# A nanobody against the IS66 Orf2 like protein

The target is the IS66 Orf2 like protein from Planctomycetia.

Target sequence: MIALTGSLRVFVCTQPADMRRSFDGLCGMAQNLMKQDPLSGHLFLFRNRNRDRLKILYWNNDGLVIWYKRLEQGTWQVPWRAPHFLIQML

Starting nanobody, numbered sequentially along the chain: DVQLVESGGGLVQPGGSLRLSCAASESIASWDLLAWYRQGPGEQRELVAVIFSDGLTNYADSVKGRFTISRDNAKNMVYLLMSNLRPEDTAVYYCNRLDGDPWGQGTQVTVSS

Here is the predicted structure of the unmutated complex.
Amino acid sequence: MIALTGSLRVFVCTQPADMRRSFDGLCGMAQNLMKQDPLSGHLFLFRNRNRDRLKILYWNNDGLVIWYKRLEQGTWQVPWRAPHFLIQML
Amino acid sequence: DVQLVESGGGLVQPGGSLRLSCAASESIASWDLLAWYRQGPGEQRELVAVIFSDGLTNYADSVKGRFTISRDNAKNMVYLLMSNLRPEDTAVYYCNRLDGDPWGQGTQVTVSS
Repeated sequence: MIALTGSLRVFVCTQPADMRRSFDGLCGMAQNLMKQDPLSGHLFLFRNRNRDRLKILYWNNDGLVIWYKRLEQGTWQVPWRAPHFLIQML
Repeated sequence: DVQLVESGGGLVQPGGSLRLSCAASESIASWDLLAWYRQGPGEQRELVAVIFSDGLTNYADSVKGRFTISRDNAKNMVYLLMSNLRPEDTAVYYCNRLDGDPWGQGTQVTVSS
């Protein structure tokens, strides 16, 4: 398990997130549950219990961003196949 | 099967610029996250830049301000504009979805005086 300095990493929360959570709530999950810095610039992925909704939280130069999508069929699948060395399940 | 073909690499001097291209064999319009990765000699592949379906972007700290990721859904192309290149940017560069498999062959970028 090797972390590269200055790289962009992806962290997937293994516990379901309530999709009513917004910026502060998801930052709290990243900090307190996942033990990561939500201002680091890394991507933080949160799914609801049914896994049909995904929020991705990250810090850009001047603010927090949430990318949010609901699948109308199927579920968000993790772990993703290719970037095992870059995706960490927490 | 999705195929990805990276191109645009080459030998360039420090401070130079290159534009990498990635052609996808199918429409990328529905692909939620696209990324460029790189792998230097003896190193693990690292994530360099991401672009979301709505155009939002993020970058590894090592390339911020120097690299720009873009996508052209009409042409099924992903690009990486690299400027002010440094020897440590020497790597094979790959494009993919954030969760993607399979991988293309990549395109070699060599920054050397």

All structures and binding outcomes here are computed predictions, and none has been measured.

## The CDR2 and CDR3 loops

Each step mutates the template, the best design so far. Binder L56 in CDR2 grazes target Y58 and V65, and binder D99 in CDR3 rests on target W80. If only gains in predicted binding are worth keeping, does L56I with D99N qualify?

It doesn't; predicted binding falls sharply, and the starting design remains the template. The variant has no reliable placement on the target, so contacts cannot explain why such modest changes cost so much.

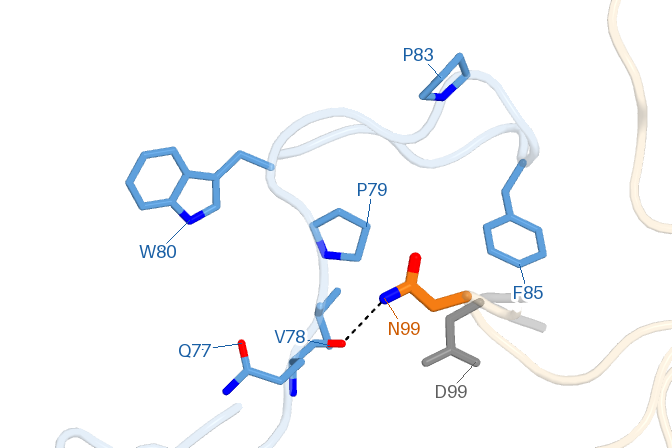
Binder D99N near target W80 and P79, with the old side chain gray, the new one orange and target residues blue. Only one of the repeated predictions is pictured each time, with dashes for its possible hydrogen bonds; the discussion ignores those that don't recur across predictions.

Binder L98 in CDR3 lies against target V10 and W80. Does the L98Q variant lose predicted affinity?

Yes, a great deal, and no dependable complex emerges. A polar amide is probably a poor substitute for leucine between these nonpolar side chains.

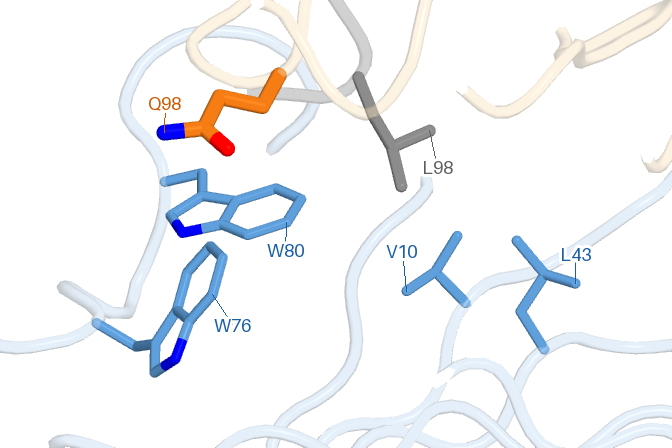
Binder L98Q overlaid on the template's pose, near target V10 and W80.

Binder F52 covers target I56, Y58 and W67, binder S53 and D54 brush that same tryptophan, and binder L98 meets target V10 and W80. Is F52Y, S53R, D54W and L98G a gain-of-affinity combination in the model?

No, it greatly reduces predicted affinity, leaving the binding position uncertain. Larger side chains may crowd CDR2 while glycine removes the leucine's contacts, but their effects cannot be separated.

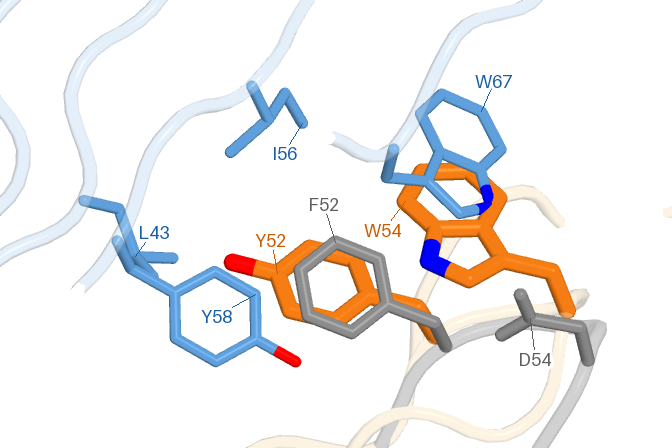
Binder F52Y and D54W overlaid on the template's pose, near target I56, Y58 and W67.

In the binder's CDR3, R97 sits near the like charge of target R81, and G100 skims target A82. Could you say whether R97G with G100A is likely to hurt the interaction?

Yes, it is predicted to hurt badly, with no trustworthy arrangement of the two proteins. Any relief from repulsion may be outweighed by a change in loop shape, since one glycine is added and another removed.

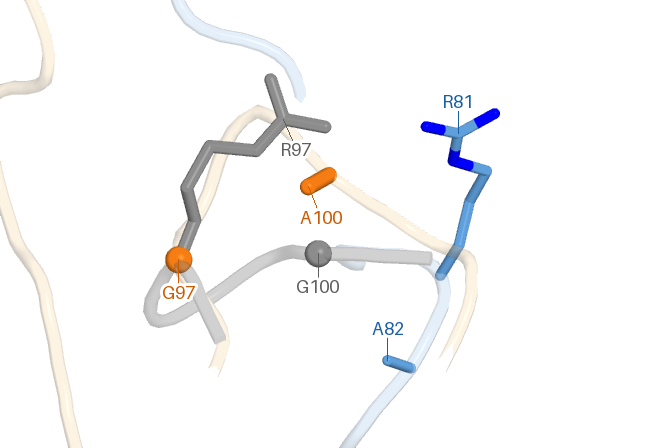
Binder R97G and G100A overlaid on the template's pose, near target R81 and A82.

## CDR1 and its neighbouring loops

Binder L33 in CDR1 touches target I56 and W67. In CDR2, F52 covers target I56, Y58 and W67, L56 grazes target Y58 and V65, and N58 meets target Y58 and hydrogen bonds to the target's G41 backbone. Hypothetically, would L33F, F52L, L56S and N58P make binding worse or better?

Better, by prediction, and all four mutations enter the template. Binder F33 reaches target L54 and W76 as well as I56 and W67, while the smaller L52 keeps only target W67. Binder S56 hydrogen bonds to target Y58, and P58 nestles against target L43 and Y58. Binder S53 and D54 now engage target W67, the serine through a hydrogen bond, though binder V50 leaves target L43. The ring probably fills the hydrophobic patch more fully, but no single mutation can take the credit.

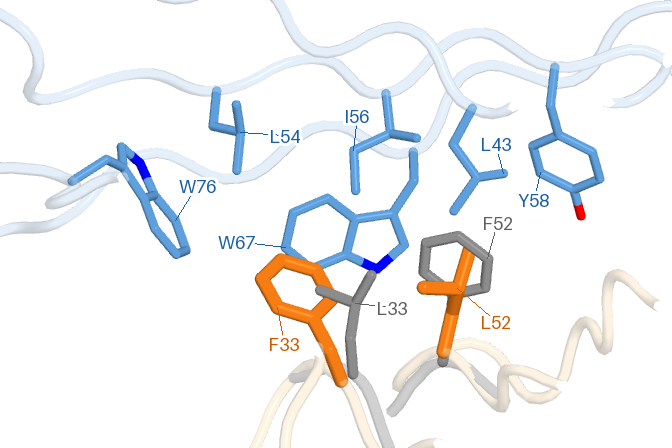
Binder L33F and F52L near target L54, I56, W67 and W76.

Binder F33 now spans that four-residue patch, D54 leans on target W67, L98 on target V10, and D99 on target P79 and I87. Put plainly, do F33A, D54F, L98I and D99G help or harm predicted binding?

They harm it severely, and the model finds no convincing fit. Losing the ring at 33 is a plausible cause, among several simultaneous changes.

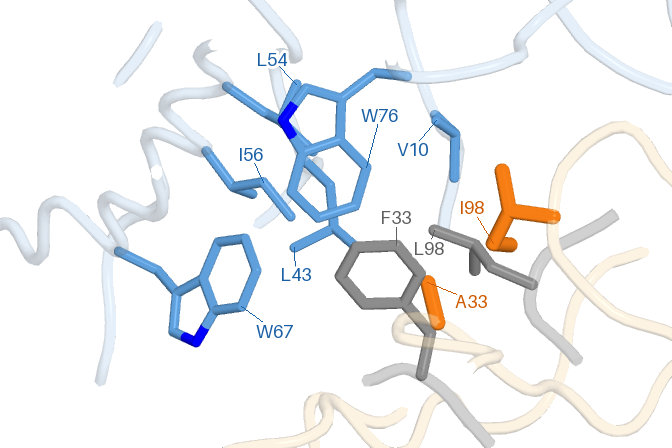
Binder F33A and L98I near target V10, I56, W67 and W76.

Binder D32 touches target W67 and forms a salt bridge with target K69, next to F33 on its patch. Does D32P with F33L earn a place by raising predicted binding?

It doesn't; predicted binding drops steeply and the placement becomes unreliable. Leucine served at 33 in the starting design, so suspicion also falls on the proline, which removes the charge and constrains the backbone.

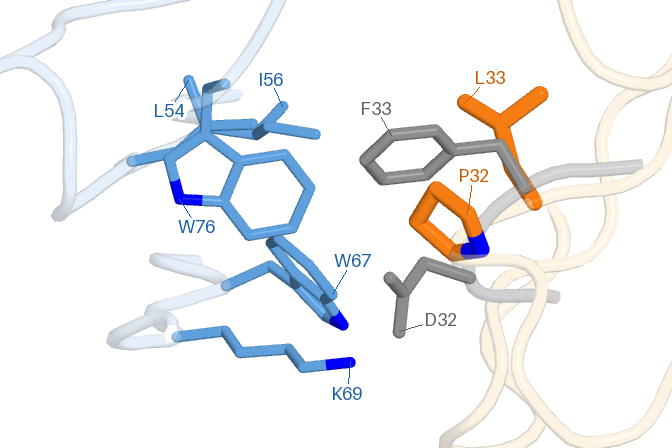
Binder D32P and F33L overlaid on the template's pose, near target W67 and K69.

Binder F33 contacts target L54, I56, W67 and W76. Does F33P alone give up predicted affinity?

Yes, affinity is predicted to fall. Proline keeps only target W67, and binder L98 loses target V10, although binder L52 picks up target Y58. This isolated change suggests that the phenylalanine's reach matters, though proline may also bend the loop.

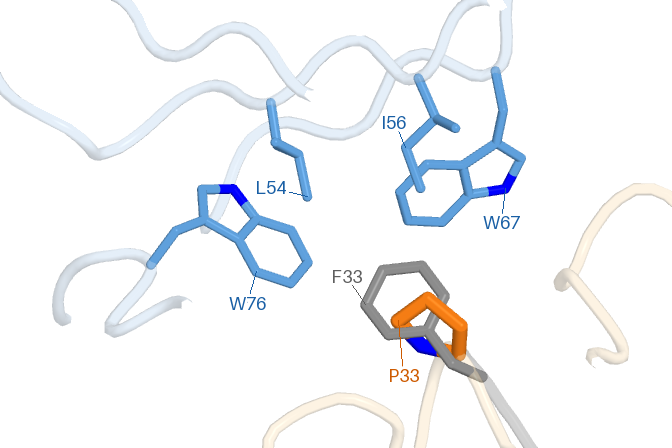
Binder F33P near target L54, I56, W67 and W76.

Binder D54 lies against target W67, and binder D99 against target P79 and I87. Is D54S with D99L a gain-of-affinity pair in the model?

Yes, predicted affinity improves, and both mutations join the template. Binder L99 settles against target L45, while S54 only grazes target W67. Binder R45 gains target L86, and binder L52 gains target Y58. Leucine likely suits the nonpolar surroundings of 99 better than a charge does, although the serine may contribute.

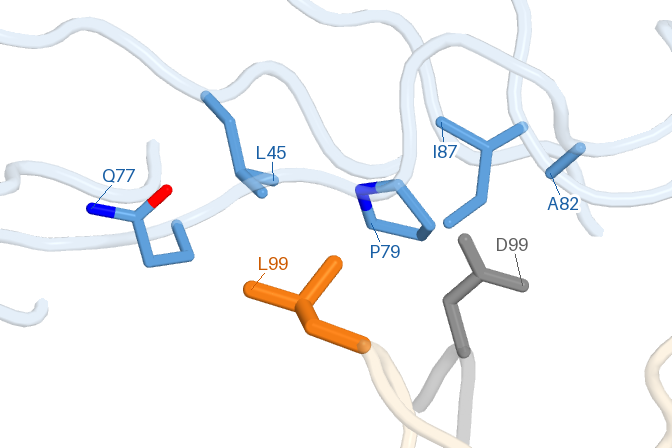
Binder D99L near target L45, P79 and I87.

Binder D32 pairs with target K69, F33 fills its patch, S54 skims target W67 and L99 meets target L45. Would you mind saying whether D32F, F33W, S54V and L99M are likely to hurt?

Yes, the predicted damage is large, and no credible complex forms. The salt bridge is no longer possible, and two bigger rings may overfill the space by CDR1.

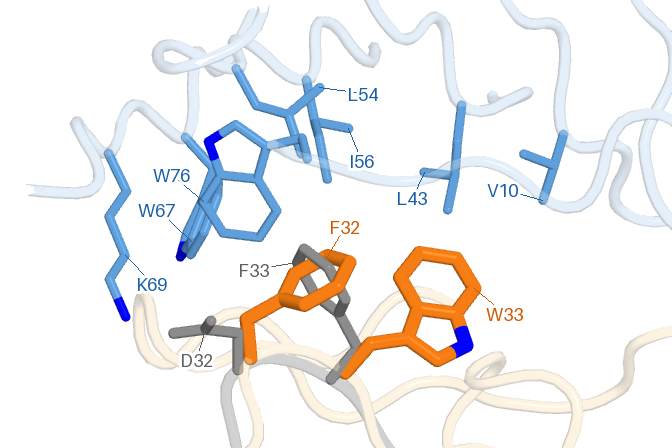
Binder D32F and F33W overlaid on the template's pose, near target W67, K69 and W76.

With binder F33 on target L54, I56, W67 and W76, and binder L99 on target L45, would F33V with L99I be expected to make binding worse or better?

Much worse, the model says. Binder V33 barely reaches target I56, I99 shifts to target V78, and binder R45 loses target L86. Both replacements are hydrophobic, so size and shape seem to matter as well.

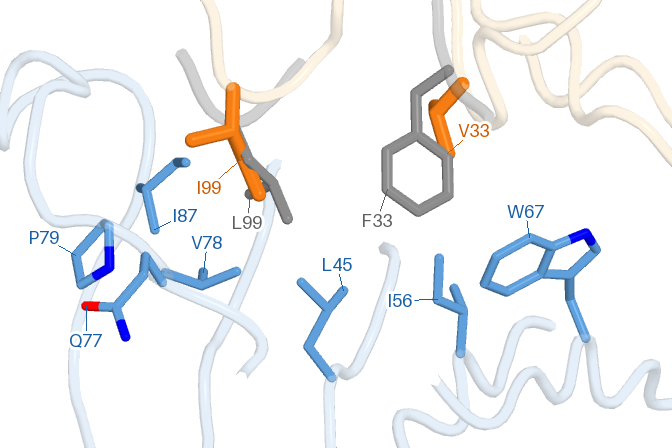
Binder F33V and L99I near target I56, W67, L45 and V78.

## CDR2, CDR3 and the rim of the interface

Binder Y59 in CDR2 lightly touches target L8, and binder L98 rests on target V10. In plain terms, does Y59W with L98W help or harm predicted binding?

It does considerable harm. Binder W59 still only brushes target L8, while W98 moves to target L45 and P79. Binder K64 gains a hydrogen bond to target N61, but binder F33 loses target W76 and binder R45 loses target L86. The added bulk may push established contacts apart.

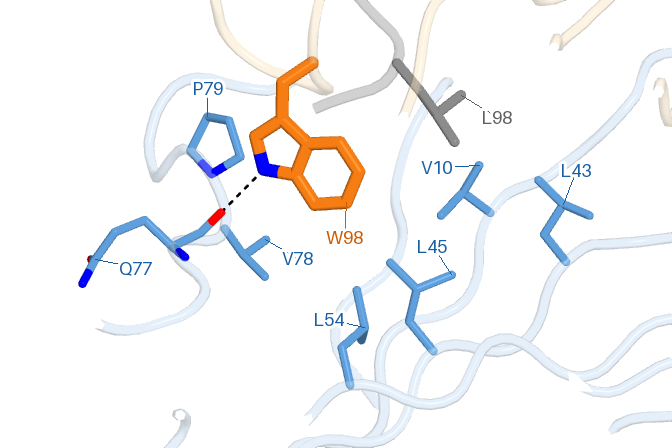
Binder L98W near target V10, L45 and P79.

Binder S53 hydrogen bonds to target W67, which binder S54 just touches. Does S53D with S54H qualify as an improvement in predicted binding?

It doesn't; predicted binding goes down. Binder D53 retains only a faint contact with target W67, and H54 has no lasting partner. The lost hydrogen bond is a likely reason.

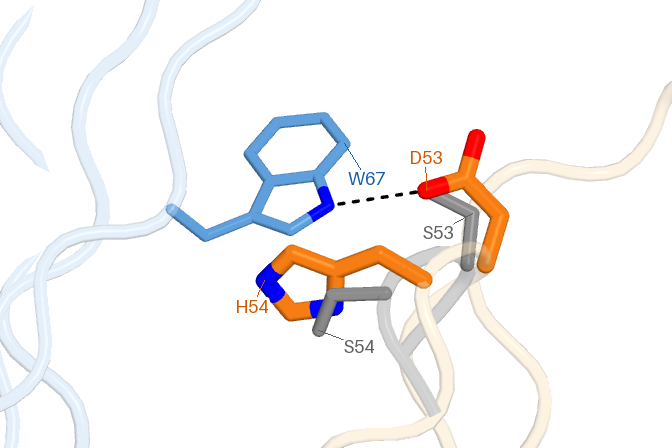
Binder S53D and S54H beside target W67.

Binder F33 occupies its hydrophobic patch, and binder V50 in CDR2 is back against target L43. Does the variant with F33Y and V50I lose predicted affinity?

Yes, heavily, and its position on the target is unresolved. Each mutation adds just a hydroxyl or a methyl group, hinting that at least one site has little room to spare.

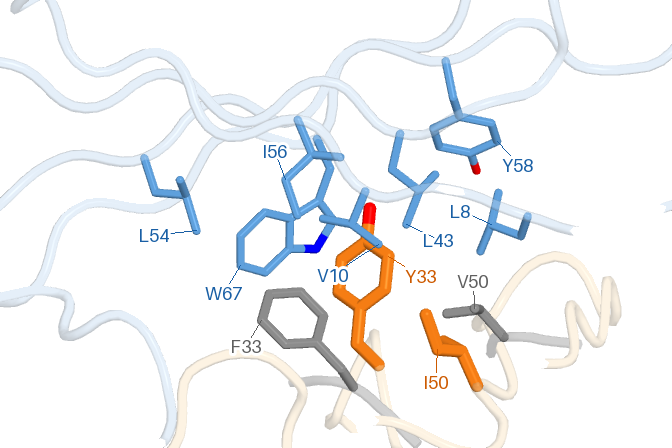
Binder F33Y and V50I near target L43, L54, I56 and W67.

Binder D32 bridges to target K69, F33 covers its patch, L52 meets target Y58 and W67, and L98 meets target V10. Is D32E, F33S, L52R and L98M a gain-of-affinity set in the model?

No, predicted affinity is far lower, with no well-defined complex. Serine and arginine bring polar groups to positions that were making nonpolar contacts, which may account for the loss.

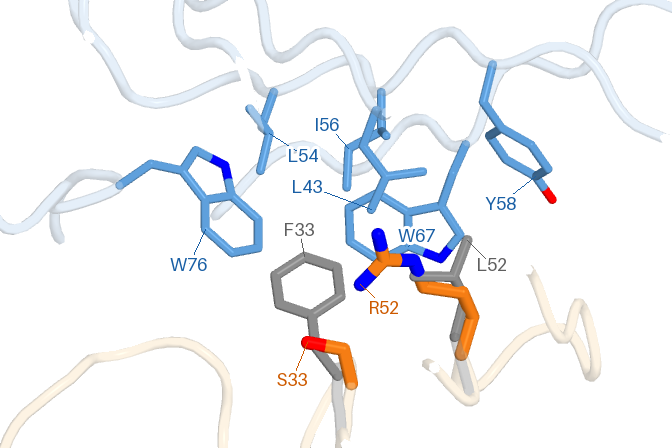
Binder F33S and L52R overlaid on the template's pose, near target I56, Y58 and W67.

Binder D101 in CDR3 has no consistent target contact in this template. May I ask whether D101G is likely to hurt the interaction?

No, it is predicted to help, and the mutation is carried forward. Glycine itself only grazes target F85. Around it, binder Y37 and N96 gain target F85, and binder R45 gains target H84. In exchange, Y37 and R45 give up target L86, and binder Q44 leaves target F85. Removing the acidic side chain may let this target helix settle more snugly against the framework.

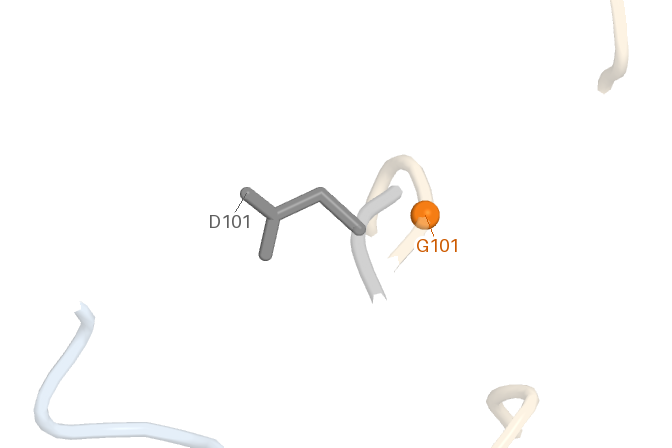
Binder D101G, with no target residue close enough to be drawn.

Binder L52 contacts target Y58 and W67, S53 hydrogen bonds to target W67, L99 lies on target L45 and P79, and G100 skims target P79 and F85. Supposing L52A, S53P, L99I and G100S are made, is predicted binding worse or better?

Far worse. Binder A52 scarcely reaches target Y58, P53 touches target W67 without the hydrogen bond, I99 keeps the leucine's partners, and S100 brushes target Q77. Binder S54 gains a hydrogen bond to target Y58, but F33 loses target L54 and W76, and Y37 loses target F85. The reshaped loops probably disturb packing well beyond the mutated sites.

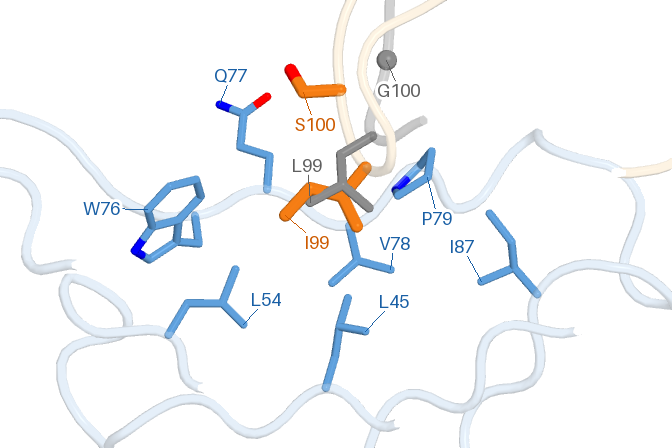
Binder L99I and G100S near target L45, Q77 and P79.

Binder S53 has its hydrogen bond to target W67, and binder G101 grazes target F85. Frankly, does S53I with G101H help or harm predicted binding?

It harms it greatly. Binder I53 makes only slight contact with target W67, and H101 finds no steady partner. Binder Y37, R45 and V50 lose target F85, H84 and L43, respectively. Isoleucine has no hydroxyl for the hydrogen bond, and a side chain at 101 may again obstruct the helix.

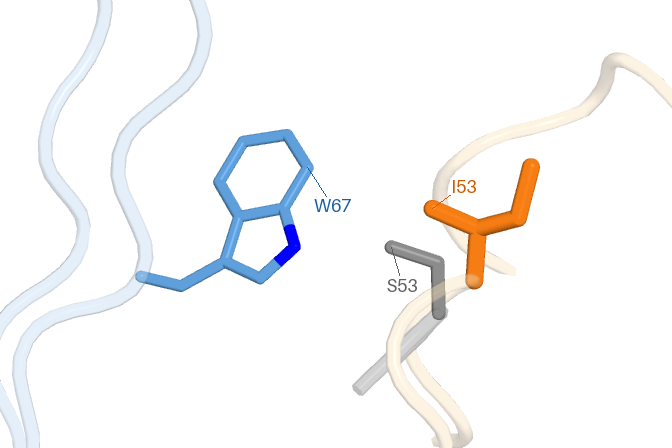
Binder S53I beside target W67.

## What the target wants from a binder

The best design carries L33F, F52L, D54S, L56S, N58P, D99L and D101G. It is predicted to bind far better than the starting nanobody, with a confidently modelled interface.

Final sequence: DVQLVESGGGLVQPGGSLRLSCAASESIASWDFLAWYRQGPGEQRELVAVILSSGSTPYADSVKGRFTISRDNAKNMVYLLMSNLRPEDTAVYYCNRLLGGPWGQGTQVTVSS

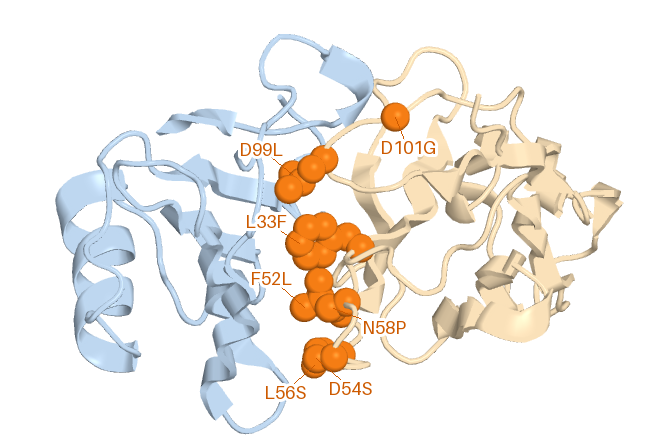
The final complex, with the target pale blue, the binder pale orange and side chains that differ from the start as orange spheres.

The predictions favor close-fitting nonpolar side chains on the target's strands: phenylalanine at binder 33 for target L54, I56, W67 and nearby W76, leucine at 52 for target Y58 and W67, valine at 50 and proline at 58 for target L43, and leucine at 99 for target L45 and P79. Around them, they favor aspartate at binder 32 for target K69, and serines at 53 and 56 to hydrogen bond with target W67 and Y58.

The framework contributes too. Binder Y37, R45 and W103 hold target H84 and F85, an arrangement favored with glycine at 101. Binder L47 and A60 meet target L8, while binder D61 and S62 make backbone hydrogen bonds to target G6.

The predictions argue against shrinking or enlarging binder F33, losing the S53 hydrogen bond, or replacing L98, even though that leucine is not among the final design's main contacts. Most of these preferences rest on combined mutations; only L98Q, F33P and D101G are tested alone.